The target is a bacterial DUF2283 domain-containing protein: MRITYDTQADALYIQLREGKFVRNQEVAEGVILDIGEGDVLLGIEILEASTRLSPGDLARVEVLMPLEWVSTSS

The starting antibody Fv has heavy (HC) and light (LC) chains, each numbered sequentially: VH: EVQLVQSGAEVKKPGSSVKVSCKASGGTFSDVILSWVRQAPGQGLEWMGVIIPFEDYTDYAQKFQGRVTITADESTSTAYMELSSLRSEDTAVYYCARSHVGMPFGVFFYWGQGTLVTVSS VL: NFMLTQPHSVSESPGKTVTISCTRSSGGKNSFYAQWYQQRPGSAPTTVIYRGKYRLSGVPDRFSGSIDSSSNSASLTISGLKTEDEADYYCQSYDFSTLKNVFGGGTKLTVL

The two are predicted to dock like this:
């Protein structure tokens, strides 16, 4: 999973999978799904990200997972 | 800051080919999504095609299919557009335009300065 | 495949408000998202609005965009019009049925 932020567009991207892009779909104000072949979710666009998220949230990502799940997935 | 710097103006004869370069700076070229757009004198903008180097993907407008080739060299951060079998109606300014990472097909955030190609006998 | 239709020209006085329309000939199943580009004489295009209404950094807030999905149209609105706004304006969108980018014909804005 790759997260990027473009300061000129004020847009955050969460890339979930690689694949051939087919369409996008706005599911809420400024929240857009990028959908690929076979209805696979490729990523999530968050527009006006500095307004929708705090500046601290843009600089910080936490992944809170149970240790038992981490053990079974590695 | 992202910048796109294109090669200089060219004068070509009908039936020849032209290869225009677009050097990207101020970012990571491996994540670039880059289109070519042309504009004939006094006319509107016309999309020609796109390259996505990290997906090994190209696509072209039907009008140019078979005459246009878009390539990229990641080691020099440079994309190229080659148009063959030139005719007088190919006289235009050719722009490269860059999409944001993760928006491969919809939005051109950055534009090159343009390259005038004149096709005359 | 769809086309984007813009008025050929619009004009208005400094300080006033102008609206430039962009109509998509068919919408299919996908939401209409229009980008707007400004091209001053002799210059490369620059991006003003993306995804219907979002301004790029450095674009004055007197530029705004909107989408009317019921009519398959987008609008670029410029309030407090300045002489420096005199330019050609292009809308553009992605055609999901052909996987191609489509530009409107452009609108010449004259500030009188």
């Amino acid at each position: 999973m790759r997260i990027t932020y473009d300061t000129q567009a004020d847009a955050l991207y969460i890339q979930l999978r690689e694949g051939k892009f087919v369409r996008n779909q706005e599911v809420a104000e400024g929240v857009i799904l990028d959908i690929g072949e076979g209805d696979v979710l490729l990523g999530i666009e968050i527009l006006e990200a500095s307004t929708r998220l705090s500046p601290g949230d843009l600089a910080r990502v936490e992944v809170l997972m149970p240790l038992e799940w981490v053990s079974t997935s590695s | 800051e992202v910048q796109l710097v294109q090669s200089g103006a060219e004068v070509k004869k009908p039936g020849s080919s032209v290869k225009v370069s677009c050097k990207a700076s101020g970012g990571t070229f491996s994540d670039v999504i880059l289109s070519w757009v042309r504009q004939a004198p006094g006319q509107g903008l016309e999309w020609m095609g796109v390259i996505i180097p990290f997906e090994d993907y190209t696509d072209y407008a039907q009008k140019f299919q078979g005459r246009v080739t878009i390539t990229a060299d990641e080691s020099t951060s440079t994309a190229y557009m080659e148009l063959s079998s030139l005719r007088s109606e190919d006289t235009a300014v050719y722009y490269c335009a860059r999409s944001h990472v993760g928006m491969p097909f919809g939005v051109f955030f950055y534009w090159g300065q343009g390259t005038l190609v004149t096709v005359s006998s | 495949n769809f086309m984007l239709t813009q008025p050929h020209s619009v004009s208005e006085s400094p300080g006033k408000t102008v609206t430039i329309s962009c109509t998509r000939s068919s919408g299919g199943k996908n939401s209409f998202y229009a980008q707007w580009y400004q091209q001053r004489p002799g210059s490369a295009p620059t991006t003003v609005i993306y995804r219907g209404k979002y301004r790029l950094s450095g674009v004055p807030d007197r530029f705004s965009g909107s989408i009317d999905s019921s009519s398959n149209s987008a609008s670029l609105t410029i309030s407090g019009l300045k002489t420096e706004d005199e330019a050609d304006y292009y809308c553009q969108s992605y055609d999901f049925s052909t996987l191609k980018n489509v530009f409107g014909g452009g609108t010449k804005l004259t500030v009188l």

All structures and outcomes here are computed predictions, with none measured in a laboratory.

The first variant combines HC His100Thr, LC Tyr33Phe and LC Leu56Phe. Originally, the histidine grazes target Asp6, the tyrosine hydrogen-bonds to target Glu26, and the leucine grazes target Gln8. Predicted binding is stronger, and this becomes the working design. HC Thr100 hydrogen-bonds to Asp6 (residues without a chain label are the target's), LC Phe33 lies against Asn24, Glu26 and Ile32, and LC Phe56 covers Gln8 and Ala9. HC Val101 also gains a backbone hydrogen bond to Thr4. A closer overall fit probably helps, though no single substitution can be credited.

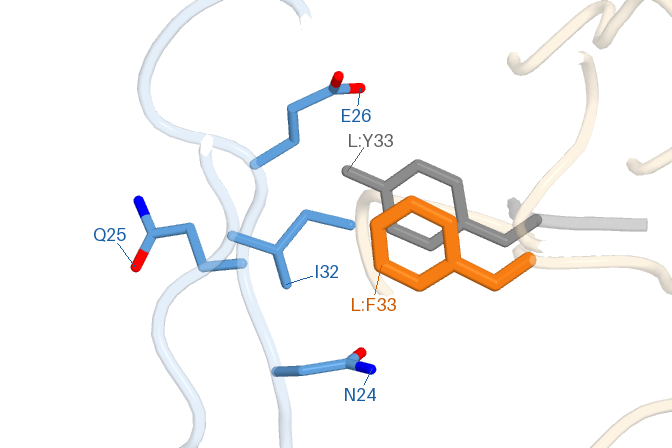
LC Tyr33Phe, with the old side chain gray, the new one orange, and target Asn24, Gln25, Glu26 and Ile32 blue. Throughout, dashed lines are the polar contacts of just the one model drawn; a bond that most other predictions lack is treated as absent in the text.

Next, LC Phe33Leu replaces that ring, while LC Leu99Tyr changes a residue that brushes Lys20 and Phe21. Predicted binding is about the same, so the working design stands. LC Leu33 retains only Ile32, and LC Tyr99 rests against Lys20; the loss and gain may cancel.

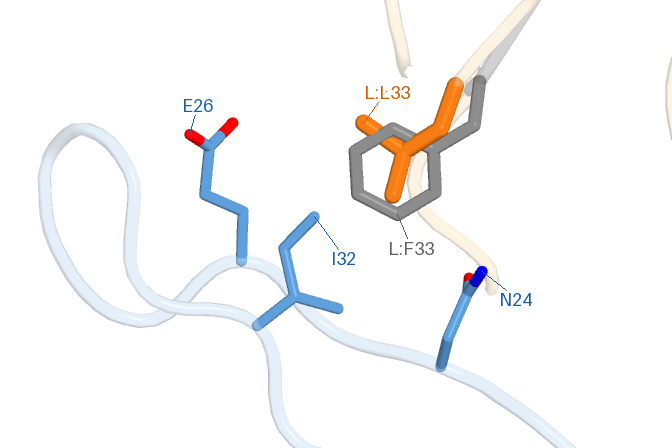
LC Phe33Leu beside target Asn24, Glu26 and Ile32.

HC Val101His, LC Tyr54Arg and LC Ser57Asn come together. The valine and serine make backbone hydrogen bonds to Thr4 and Gln8, respectively. The tyrosine hydrogen-bonds to Glu26 and the Gly30 backbone while lying against Leu47 and Glu48. This variant is expected to reduce affinity and is dropped. It yields no reliable model of the complex, leaving the cause open.

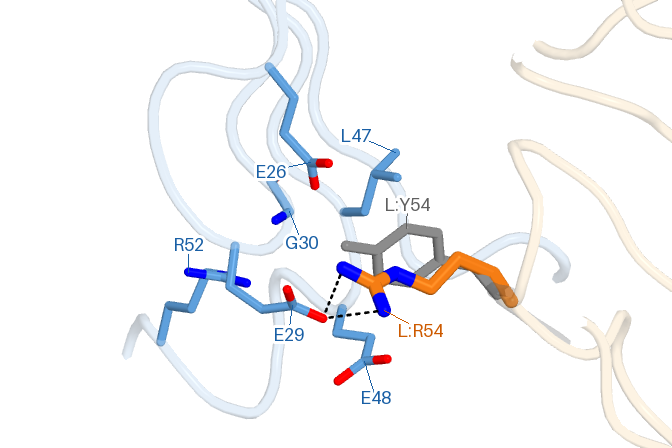
LC Tyr54Arg near target Glu26, Gly30, Leu47 and Glu48.

Another variant pairs LC Ser31Asp with LC Arg51Thr. The serine skims Asn24, Gln25 and Glu26; the arginine lies across Ile32 and Leu47 and forms a salt bridge with Glu45. Predicted binding weakens, and the pair is discarded. The binder's placement is uncertain, but adding negative charge and removing positive charge plausibly suits this acidic surface poorly.

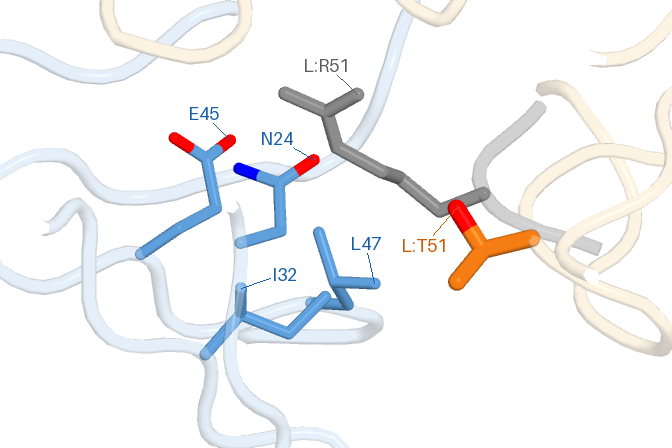
LC Arg51Thr with target Asn24, Ile32, Glu45 and Leu47.

HC Asp56Gly alters a residue with no stable target contact, and the accompanying LC Tyr94Phe removes the hydroxyl from a ring touching Phe21. Expected affinity is essentially unchanged, and neither is kept. Neither new residue steadily engages the target, although LC Asn30 now meets Arg23, suggesting that the original side chains contribute little.

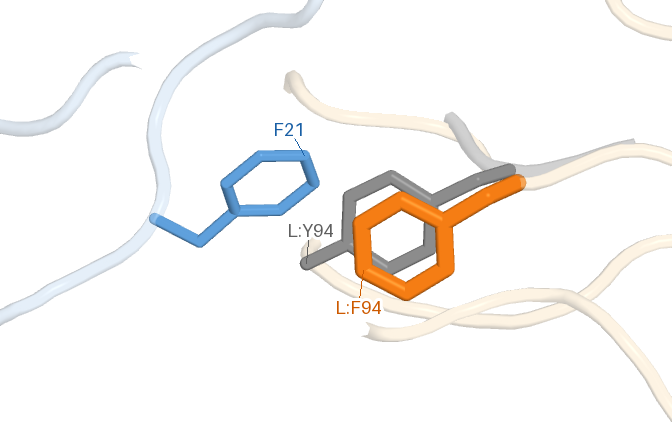
LC Tyr94Phe beside target Phe21.

LC Arg51Gly and LC Tyr94Arg replace the salt-bridge partner of Glu45 and the ring against Phe21. Together they are expected to reduce affinity, so the working design remains. LC Gly51 loses steady contact, and LC Arg94 only grazes Phe21. HC Phe105 gains contact with Ile32 and Leu47, while HC Val101 loses Thr4. The missing salt bridge may matter, since both variants lacking LC Arg51 fare worse, but neither isolates it.

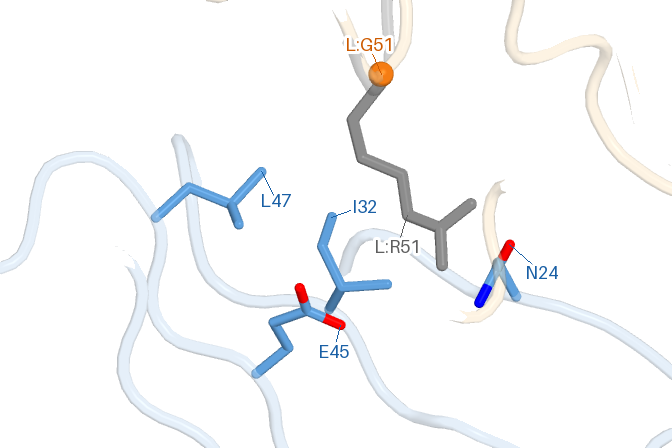
LC Arg51Gly with target Asn24, Ile32, Glu45 and Leu47.

The next combination is LC Asn30Ser, LC Tyr54Arg and LC Phe96Val. The asparagine has no steady partner, the tyrosine spans Glu26, Gly30, Leu47 and Glu48, and the phenylalanine lies along Phe21, Val22 and Arg23. Predicted binding is weaker, and the set is rejected. Valine may be too small to replace the ring, but no dependable structure emerges to show this.

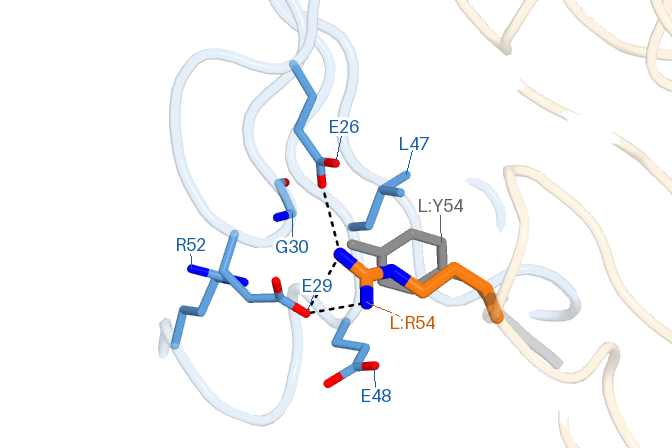
LC Tyr54Arg among target Glu26, Glu29, Gly30, Leu47 and Glu48.

HC Gly102Phe enlarges a residue barely reaching Tyr13, while LC Phe96Arg replaces the ring along Phe21, Val22 and Arg23. Expected affinity falls, and neither carries forward. The complex cannot be modelled with confidence, so crowding in the HC loop and lost aromatic packing remain only possibilities.

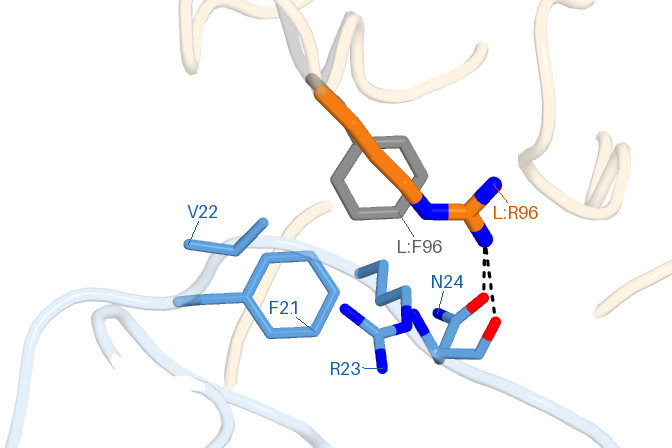
LC Phe96Arg beside target Phe21, Val22, Arg23 and Asn24.

HC Pro104Leu is then paired with LC Tyr54Leu. The proline sits against Tyr13 and Asp34, and the tyrosine supplies hydrogen bonds to Glu26 and Gly30. With weaker predicted binding, this variant is also set aside. No clear binding arrangement emerges. Proline may help shape its loop, and leucine cannot reproduce tyrosine's side-chain hydrogen bonds, but these effects cannot be separated.

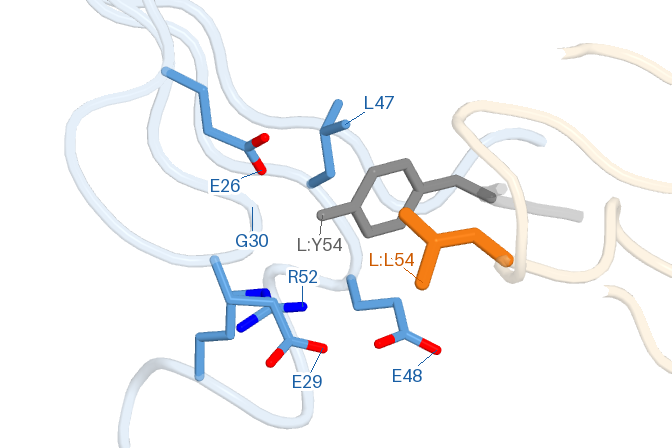
LC Tyr54Leu near target Glu26, Gly30, Leu47 and Glu48.

HC Val101Ile and LC Leu99Gln change the residue held against Thr4 and the one brushing Lys20 and Phe21. They are expected to enhance affinity, and both enter the working design. HC Ile101 preserves the packing and backbone hydrogen bond at Thr4, while LC Gln99 hydrogen-bonds to the Phe21 backbone. The pair may benefit from adding a polar contact while conserving the existing fit.

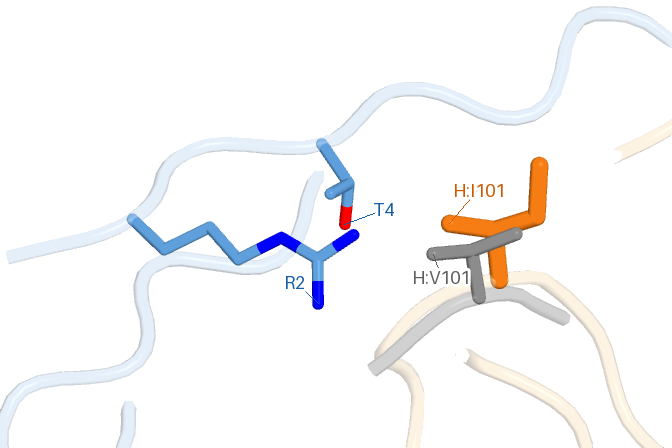
HC Val101Ile beside target Arg2 and Thr4.

In the third HC binding loop, HC Met103Phe and HC Phe109Trp enlarge residues touching Glu45 and Ala9, respectively. Predicted binding strengthens, and both are retained. HC Phe103 reaches Tyr13 as well as Glu45, and HC Trp109 spreads over Asp6, Ala9 and Ala11. HC Tyr110 also settles against Asp6, although LC Phe33 loses Glu26. The larger aromatic surfaces probably cover the target's strands more fully, particularly where small alanines leave room.

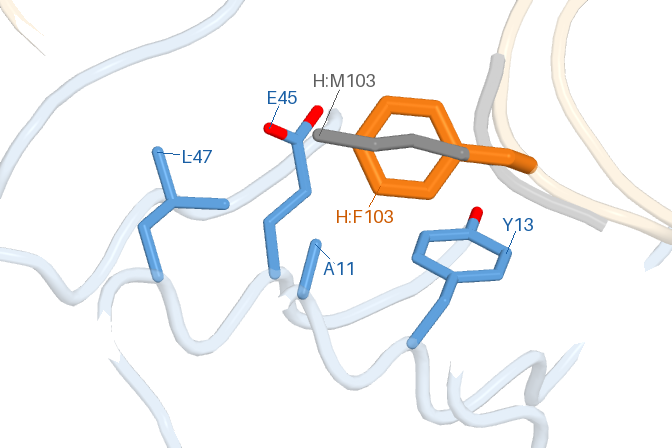
HC Met103Phe with target Ala11, Tyr13, Glu45 and Leu47.

HC Glu55Leu, HC Phe105His and HC Trp109Tyr follow. The glutamate sits near the like-charged Glu18, the phenylalanine grazes Phe21, and the tryptophan covers Asp6, Ala9 and Ala11. The combination is expected to reduce affinity and is not adopted. HC Leu55 leaves the target and HC His105 meets Phe21, but HC Tyr109 retains only Ala9, and HC Thr100 loses its hydrogen bond to Asp6. Losses around Asp6 may outweigh any relief of charge repulsion.

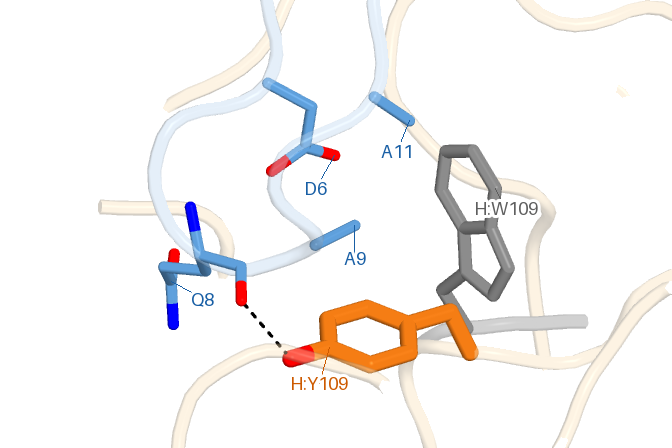
HC Trp109Tyr beside target Asp6, Gln8, Ala9 and Ala11.

HC Gly102Glu is combined with LC Tyr94Phe. The glycine lightly touches Tyr13, and the tyrosine by now has no steady contact. Predicted binding is far weaker, leaving the working design unchanged. HC Glu102 presses against Tyr13, HC Phe103 loses that contact, and the hydrogen bonds from HC Thr100 to Asp6 and HC Ile101 to Thr4 disappear. Because LC Tyr94Phe appeared earlier in a neutral variant, the likelier cause is a bulky side chain disturbing the loop at HC position 102.

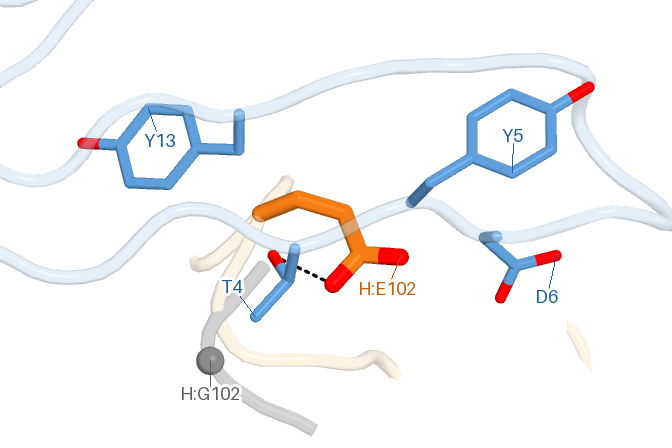
HC Gly102Glu near target Thr4, Tyr5, Asp6 and Tyr13, with the old binder superimposed on the new pose.

HC Asp31Ile and LC Phe96Arg replace a salt-bridge partner of Arg2 and a ring now spanning Phe21 through Asn24. Expected affinity drops sharply, and both are discarded. HC Ile31 touches Arg2 without pairing with its charge, and LC Arg96 keeps only Val22. Lost charge pairing and lost aromatic coverage could each contribute.

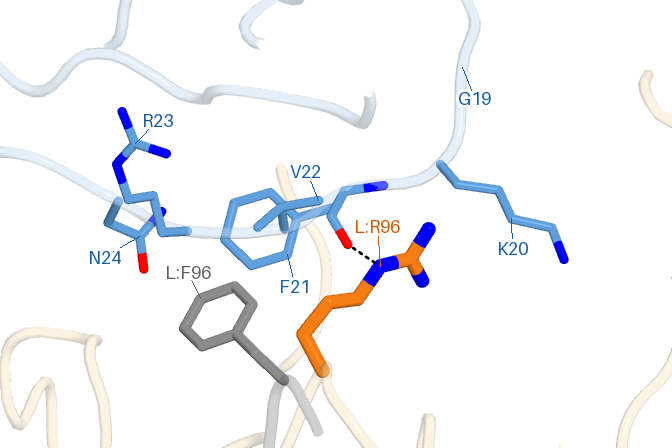
LC Phe96Arg alongside target Lys20, Phe21, Val22, Arg23 and Asn24.

HC Phe103Trp enlarges the ring against Tyr13 and Glu45, while LC Tyr54Ser shortens the residue contacting Glu26, Gly30, Leu47 and Glu48. Predicted binding is stronger, and both join the working design. HC Trp103 spans Ala11, Leu12, Tyr13, Glu45 and Leu47. LC Ser54 trades the tyrosine's contacts for a hydrogen bond to Glu48, and HC Ile101 loses its backbone bond to Thr4. Broader packing and the new hydrogen bond plausibly outweigh these losses. Tyrosine is evidently dispensable at LC position 54 in this setting.

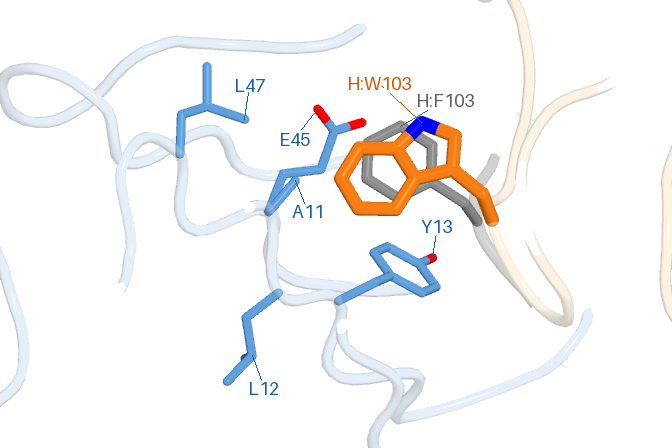
HC Phe103Trp with target Ala11, Leu12, Tyr13, Glu45 and Leu47.

This is the best design overall, with a confidently modelled interface and far stronger predicted binding than the start: VH: EVQLVQSGAEVKKPGSSVKVSCKASGGTFSDVILSWVRQAPGQGLEWMGVIIPFEDYTDYAQKFQGRVTITADESTSTAYMELSSLRSEDTAVYYCARSTIGWPFGVFWYWGQGTLVTVSS VL: NFMLTQPHSVSESPGKTVTISCTRSSGGKNSFFAQWYQQRPGSAPTTVIYRGKSRFSGVPDRFSGSIDSSSNSASLTISGLKTEDEADYYCQSYDFSTQKNVFGGGTKLTVL

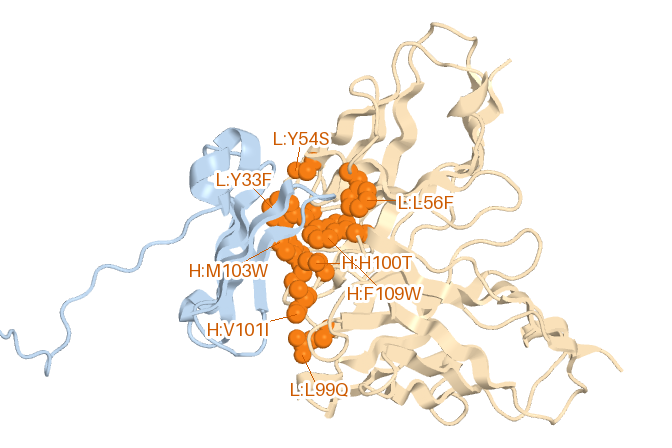
The final complex, with the target pale blue, the binder pale orange and side chains differing from the start as orange spheres.

For this target, the predictions favor broad aromatic side chains: HC Trp103 across Ala11, Tyr13 and Leu47, HC Trp109 and LC Phe56 around Ala9, LC Phe33 over Ile32, and LC Phe96 along Phe21 through Asn24. Around these, they favor complementary charges, with HC Asp31 facing Arg2 and LC Arg51 facing Glu45. Hydrogen-bonding partners complete the modelled fit: HC Thr100 and HC Tyr110 for Asp6, LC Ser57 for Gln8, LC Tyr50 for the Ala9 backbone, and LC Ser54 for Glu48.

The predictions disfavor variants that remove either salt bridge, add bulk at HC Gly102, replace HC Pro104, shrink HC Trp109, give up the ring of LC Phe96, or put arginine or leucine at LC position 54. Because every substitution is tested alongside others, these preferences are firmer for the combinations than for any single residue.